# Helical minibinder replacements against a Chitinophaga DUF3887 protein

A tyrosine projecting from a largely hydrophobic helix marked the site on this target, a DUF3887 domain-containing protein from Chitinophaga. All structures and outcomes here came from prediction, with no affinity ever measured.

Target sequence, possibly one domain of the protein: MSGIITTIPGALSRGLFAIAAVGLFYYTKCNAVMGEDFCNALSGNDRRVLQQQTDSFLRTLNAGANQQENITAIIQWLSAHPCVSQVKAGHGMLRSDPPVKEFFVTMKDSPGGSVTIGVEFAPDKLKFHTK

Starting binder, 65 residues: SNEIAERTMRKAHKLLRRGRREHSEISKAAKGLSDGETDRLVDKFMRDFEREAAEIMDEMDRELA

Here is the predicted structure of the unmutated complex.
């Protein structure tokens, strides 16, 4: 088996991970204080910050790593959000240049429930698929 | 207590947006820097960022006490 870790994340990746981790920590702490009201109170601005946090996390991933390992890492990251009850990866890839993987995120206690997140699997980086 | 958590989240959002901007500026500056210089800039960023995050959290904890 080839080495699972052949590169150490660079300094810039460490900085991005710190931003992503701090964001998730705040959501976890505020959810503990507010309980079910936290998830119901999320605003559009809060969702934009969540998207930016997700983009920061994606940039920490090694695009050259095994694709399924990156998909699993994304599911684990999204599932750690206190307002997420389920994450499912879509079947296959959409598009081909670059391929896009969809993740269907089911929210706790939110009417209408589900958010679709697309991730571009470009050869050199993973990134949030923008509309 | 919901007011305290909402206020804390707003402060946290401002910190996160500023942190992303500062990190982006470091990324731009790093193009002209050695790996050691980049490491030092990122380490300072992380220390300052994590300190400010802890201060916001400590404030919330004091308000909830």

The binder's two helices lay along the target helix, both touching that tyrosine, Y26. Each variant was made from the parent sequence, the best design so far, and its replacements were carried forward only where stated. Residues below belong to the binder unless marked as the target's.

## A12->K/L15->V/A53->G

A12 and A53 rested against target Y26, which L15 grazed, and A53 also met target V22. The variant scored far below the parent sequence and could not be placed reliably. Lysine may have crowded the tyrosine, or glycine may have loosened the second helix.

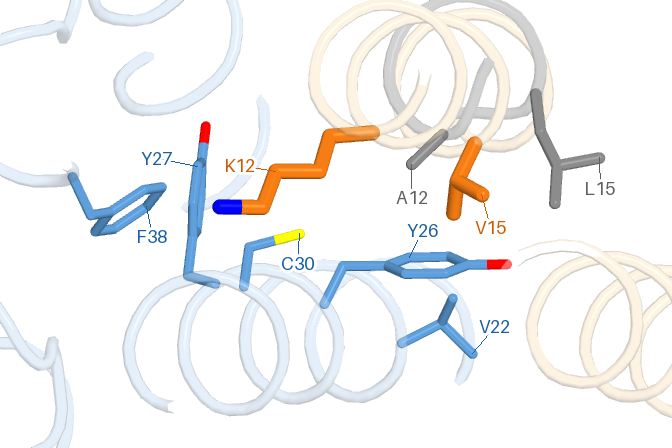
A12->K/L15->V on the earlier pose near target V22, Y26, Y27, C30 and F38, with old side chains gray, new ones orange and target residues blue. Dashes in these pictures mark polar contacts in a single prediction; the text follows the consensus of the predictions, so the two can differ.

## E3->Y/L15->N/D39->E

E3 had no lasting contact, L15 brushed target Y26, and D39 formed a salt bridge with target R14. These replacements were expected to hurt badly. No dependable complex emerged, leaving no contacts to explain why.

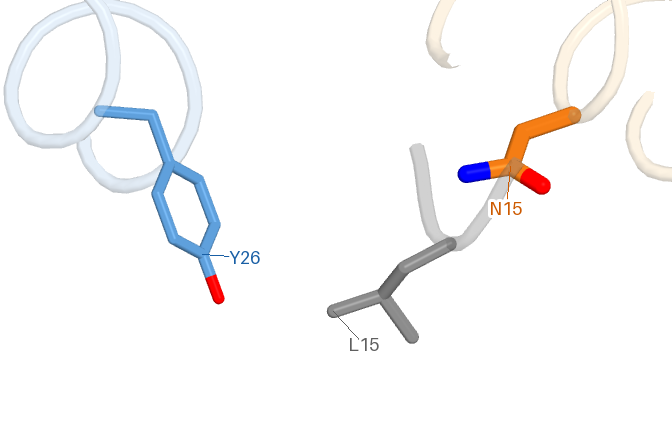
L15->N on the earlier pose, beside target Y26.

## H13->L/E50->I/I56->W

H13 hydrogen-bonded to target D46, E50 skimmed target A18, and I56 leaned on target Y26. The result scored below the parent sequence. L13 and I50 found no steady partner, and W56 hardly reached the tyrosine. Leucine's inability to make a side-chain hydrogen bond may have contributed, as may a poor fit of the bulky tryptophan.

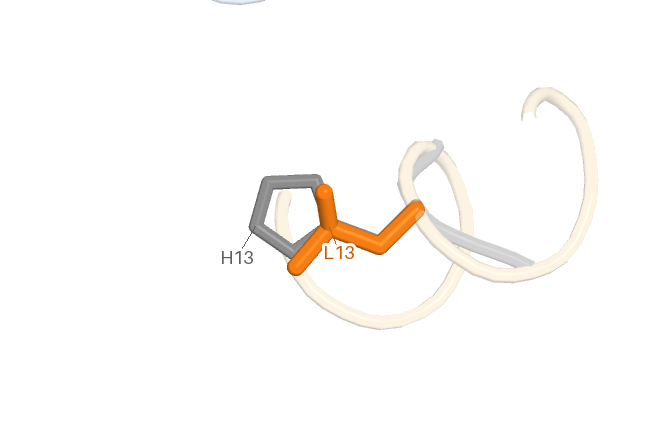
H13->L on the new pose, with no target residue close enough to draw.

## R18->K/R47->D

Neither arginine was in regular contact with the target. This variant scored about level with the parent sequence. K18 and D47 also stayed clear of the interface, probably explaining why even a charge reversal was tolerated.

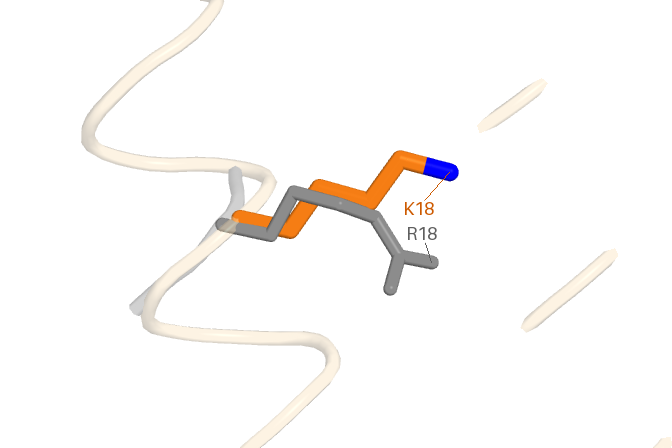
R18->K on the new pose, with no target residue within drawing range.

## A5->D/H13->W/D39->G

A5 sat against target V33 and M34, H13 against target D46 and V49, and D39 paired with target R14. The combination scored far below the parent sequence, and its placement was uncertain. A charge facing nonpolar side chains, a larger ring and a missing salt bridge were all plausible causes.

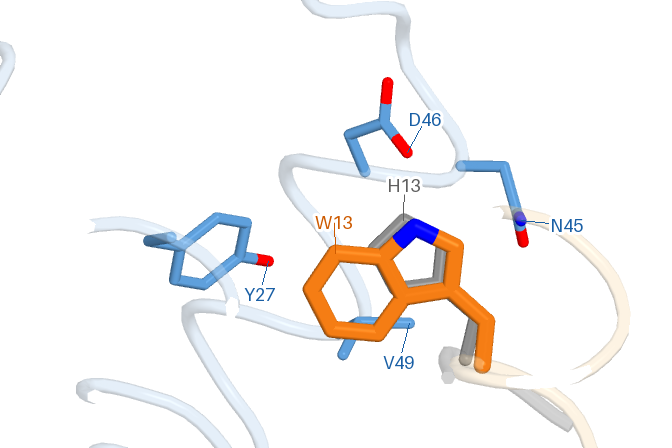
H13->W on the earlier pose, among target Y27, N45, D46 and V49.

## S1->Q/R17->M/F45->Y

S1 grazed target V33, R17 lay near the like charge of target R48, and F45 pressed on target I19. Together the replacements were expected to hurt. Y45 only brushed the isoleucine, and V42 lost target L12. Looser packing apparently outweighed any relief from charge repulsion.

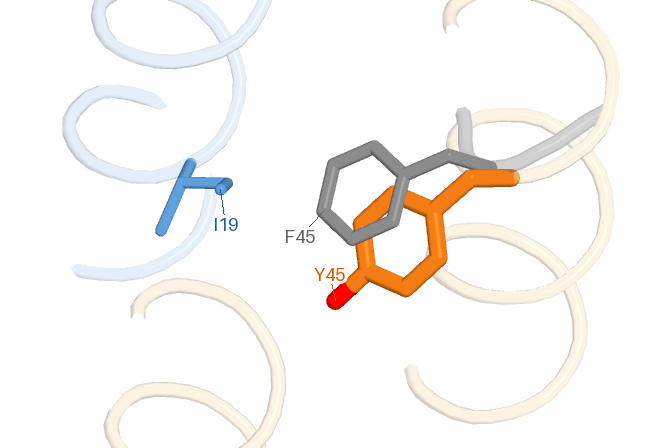
F45->Y on the new pose, next to target I19.

## L15->N/H23->M/M46->Q

L15 lightly touched target Y26. H23 lay among target L12, G15, L16 and I19, hydrogen-bonding to the backbone of the first, while M46 covered target R14, G15 and A18. The variant scored far above the parent sequence and took its place.

N15 hydrogen-bonded to target Y26, M23 fitted against target L12, G15 and I19, and Q46 retained target A18. Flexible, nonpolar methionine plausibly suited its hydrophobic patch, though the replacements were not tested singly. The first helix also found new partners: E6 bonded to target S56, M9 reached target F57, and H13 now sat by target Y27 and T60.

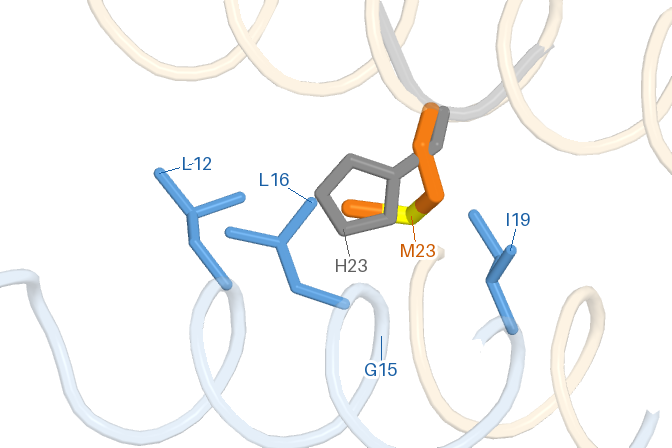
H23->M on the new pose, with target L12, G15, L16 and I19.

## H13->S/S27->V

H13 hydrogen-bonded to target Y27 and the backbone of target T60, and nestled against target F57 and L61. S27 just reached target L12. This pair was expected to hurt greatly. V27 made fuller contact with the leucine, but S13 held nothing steadily, suggesting that serine was too short to stand in for the ring.

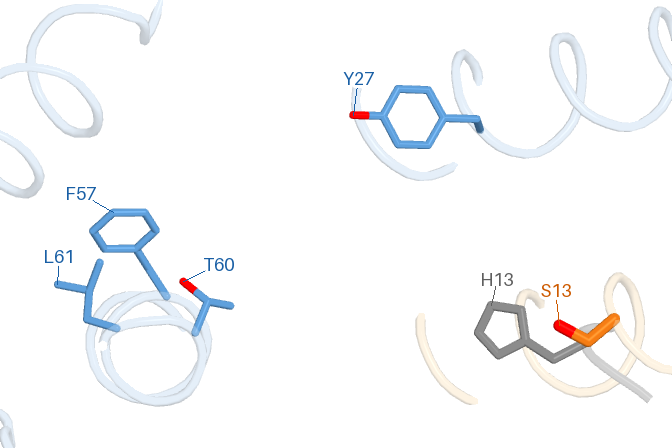
H13->S with target Y27, F57, T60 and L61.

## E6->N/M60->Q

E6 made a hydrogen bond to target S56 and a salt bridge to target R59, while M60 lay on target C30 and V33. The variant fell far below the parent sequence. N6 kept the hydrogen bond without the salt bridge, and Q60 only skimmed its patch. Losing either the charge pair or the nonpolar packing could have mattered.

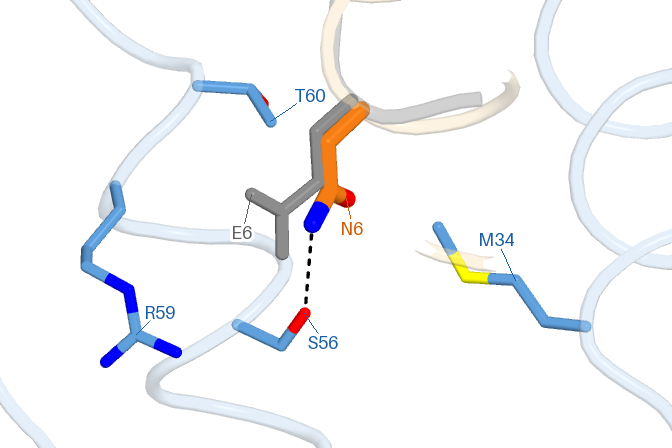
E6->N with target M34, S56, R59 and T60.

## H13->Y/M23->H

H13 occupied the niche formed by target Y27, F57, T60 and L61, and M23 covered target L12, G15 and I19. Changing both was expected to hurt severely, and no trustworthy arrangement was found. Tyrosine may have been too long for the niche, or histidine too polar for the patch.

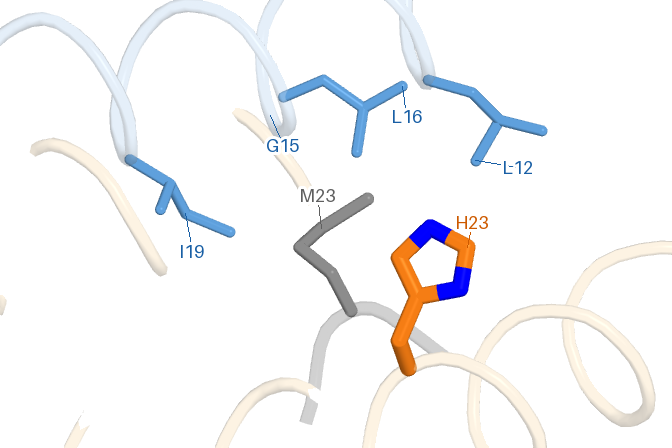
M23->H on the earlier pose, facing target L12, G15, L16 and I19.

## N15->D/F49->S

N15 hydrogen-bonded to target Y26, and F49 spanned target A18, I19 and V22. This variant scored far below the parent sequence, with no reliable docking. Serine probably left hydrophobic surface uncovered, although the new charge at position 15 could also have contributed.

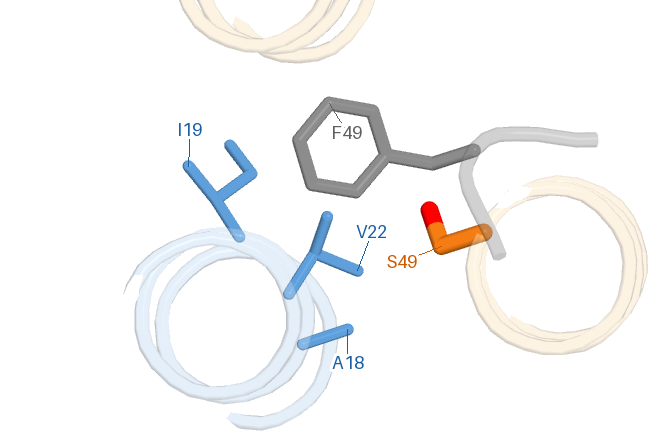
F49->S with target A18, I19 and V22.

## I4->V/M23->H

I4 had no steady partner, whereas M23 rested on target L12, G15 and I19. The pair scored far below the parent sequence, and the binder's position became uncertain. Because position 4 lay outside the interface, returning a polar ring to position 23 was the likelier cause.

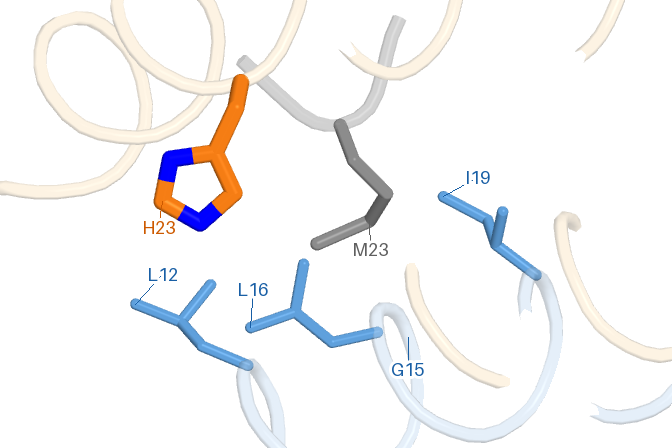
M23->H overlaid on the earlier pose, near target L12, G15, L16 and I19.

## E6->Q/H13->D/T38->S

E6 engaged target S56, R59 and T60, H13 filled its niche beside target Y27, and T38 touched target L12. The set was expected to hurt substantially. D13 kept only a hydrogen bond to target Y27, while Q6 and S38 made glancing contacts. M9 and R10 also lost target T60, suggesting that the first helix had slipped from that region.

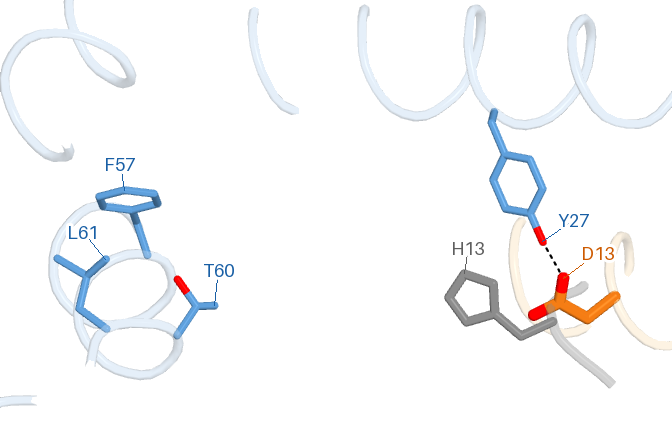
H13->D with target Y27, F57, T60 and L61.

## E6->S/H13->F

E6 paired with target R59, and H13 hydrogen-bonded to target Y27 and T60. The variant scored far below the parent sequence and gave no convincing complex. Phenylalanine kept a ring but lacked histidine's hydrogen-bonding nitrogens, and serine lacked glutamate's reach and charge, so either may have been responsible.

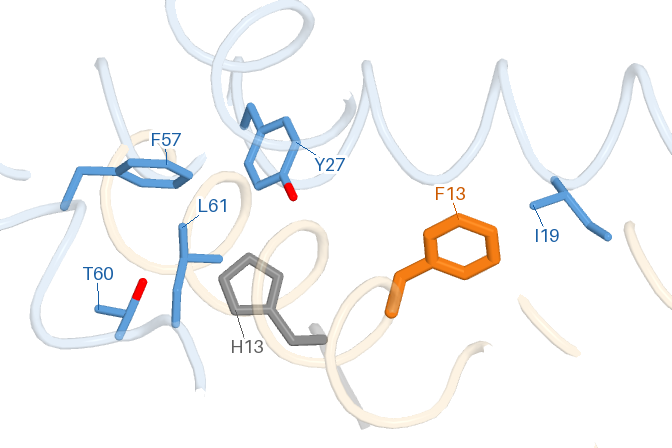
H13->F on the earlier pose, among target I19, Y27, F57, T60 and L61.

## A12->Q/M60->F

A12 sat against target Y26, and M60 against target C30 and V33. Enlarging both was expected to hurt considerably. Q12 and F60 kept those partners, while A53 lost target F25. The extra bulk may have disturbed the fit, but the contacts hardly explained so large a drop.

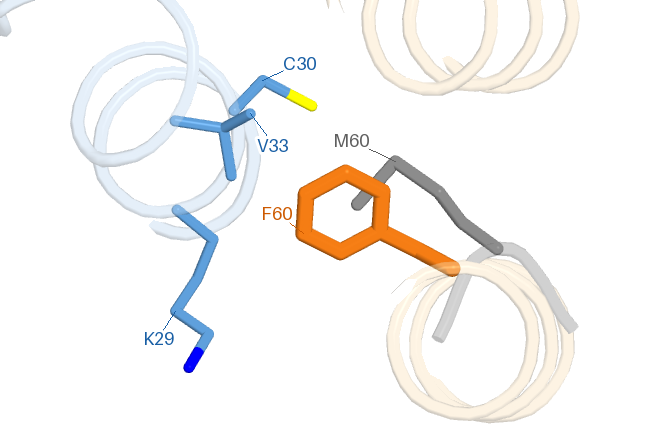
M60->F with target K29, C30 and V33.

## N2->I/F49->V/M60->D

N2 grazed target M34, F49 covered target A18, I19 and V22, and M60 met target C30 and V33. The result scored below the parent sequence. V49 retained only target V22, D60 had no lasting contact, and H13 lost its bond to target T60. Reduced hydrophobic coverage was a likely reason.

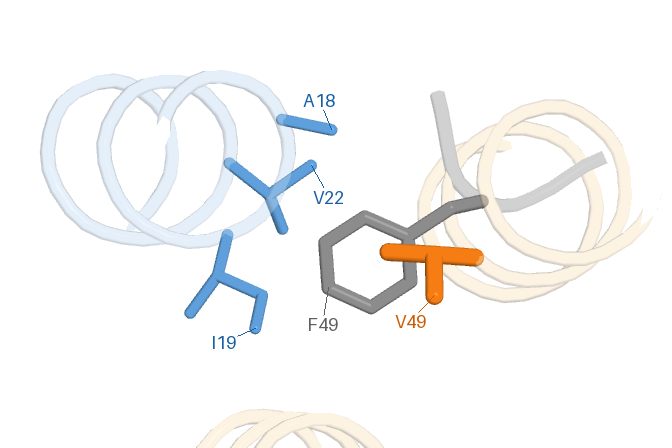
F49->V with target A18, I19 and V22.

## R10->D/I56->D

R10 leaned on target T60, and I56 on target Y26. The two aspartates were expected to make little difference. D10 only brushed the threonine, while D56 stayed against the tyrosine and hydrogen-bonded to it. That bond may have offset the packing lost between L16 and target Y26, and between M60 and target V33.

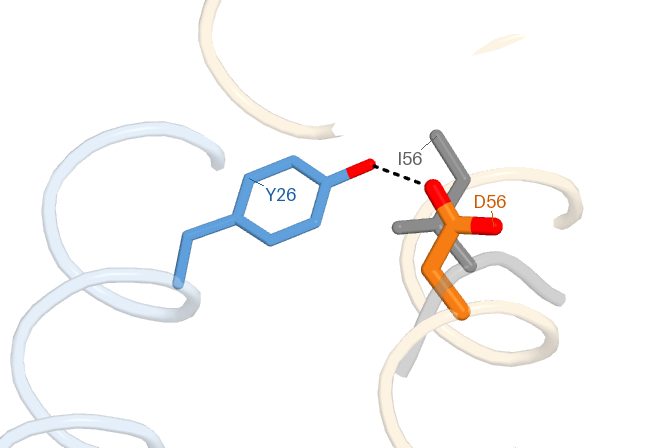
I56->D beside target Y26.

## S27->W/A53->F

S27 skimmed target L12, and A53 was tucked against target V22, F25 and Y26. With these rings added, the design scored far below the parent sequence and lacked a credible placement. Phenylalanine probably did not fit the alanine's space, though tryptophan may also have interfered.

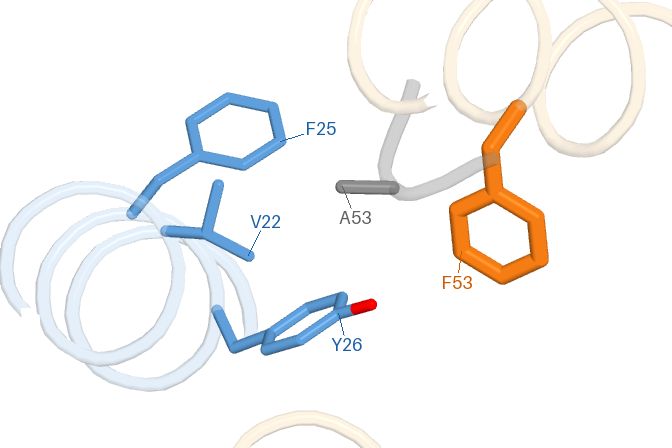
A53->F on the earlier pose, against target V22, F25 and Y26.

## I4->V/D39->E

I4 made no regular contact, and D39 formed a salt bridge with target R14. The variant scored above the parent sequence, and both replacements were kept. V4 remained off the interface, E39 preserved the bridge, and E6 gained packing against target S56. The longer glutamate may have reached the arginine more comfortably, but the contacts did not settle this. Both replacements had appeared in combinations that scored far lower, so their company evidently mattered.

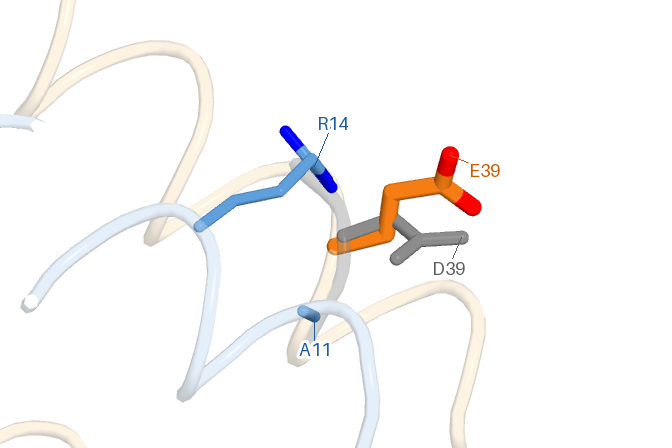
D39->E with target A11 and R14.

## The design with I4->V/L15->N/H23->M/D39->E/M46->Q

Best sequence overall: SNEVAERTMRKAHKNLRRGRREMSEISKAAKGLSDGETERLVDKFQRDFEREAAEIMDEMDRELA

This design scored far above the starting binder, and its interface was predicted with confidence.

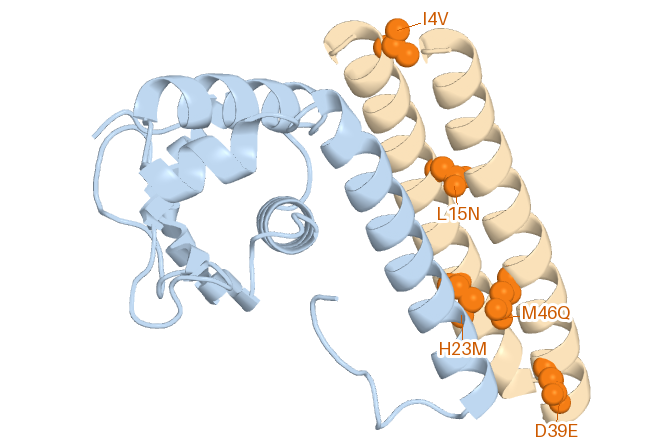
The whole final complex, with the target pale blue, the binder pale orange and side chains that differ from the start as orange spheres.

The predictions favored a nonpolar face along the target helix: M23 by target L12, G15 and I19, F45 and F49 around target I19, and M60 by target C30. Near target Y26 they favored small alanines at positions 12 and 53, with N15 supplying a hydrogen bond. Position 56 accepted either isoleucine or, in one combination, aspartate.

Polar anchors flanked this face in the best models. H13 combined ring packing with hydrogen bonds to target Y27 and T60, E6 engaged target S56 and R59, and E39 and D43 paired with target R14. Every variant replacing H13, E6 or M60 scored lower.

Because replacements always came in groups, these preferences remained inferences. The predictions argued against bulk at positions 12 and 53, histidine at 23, smaller side chains at 49, and giving up the acid at 6, the histidine at 13 or the methionine at 60.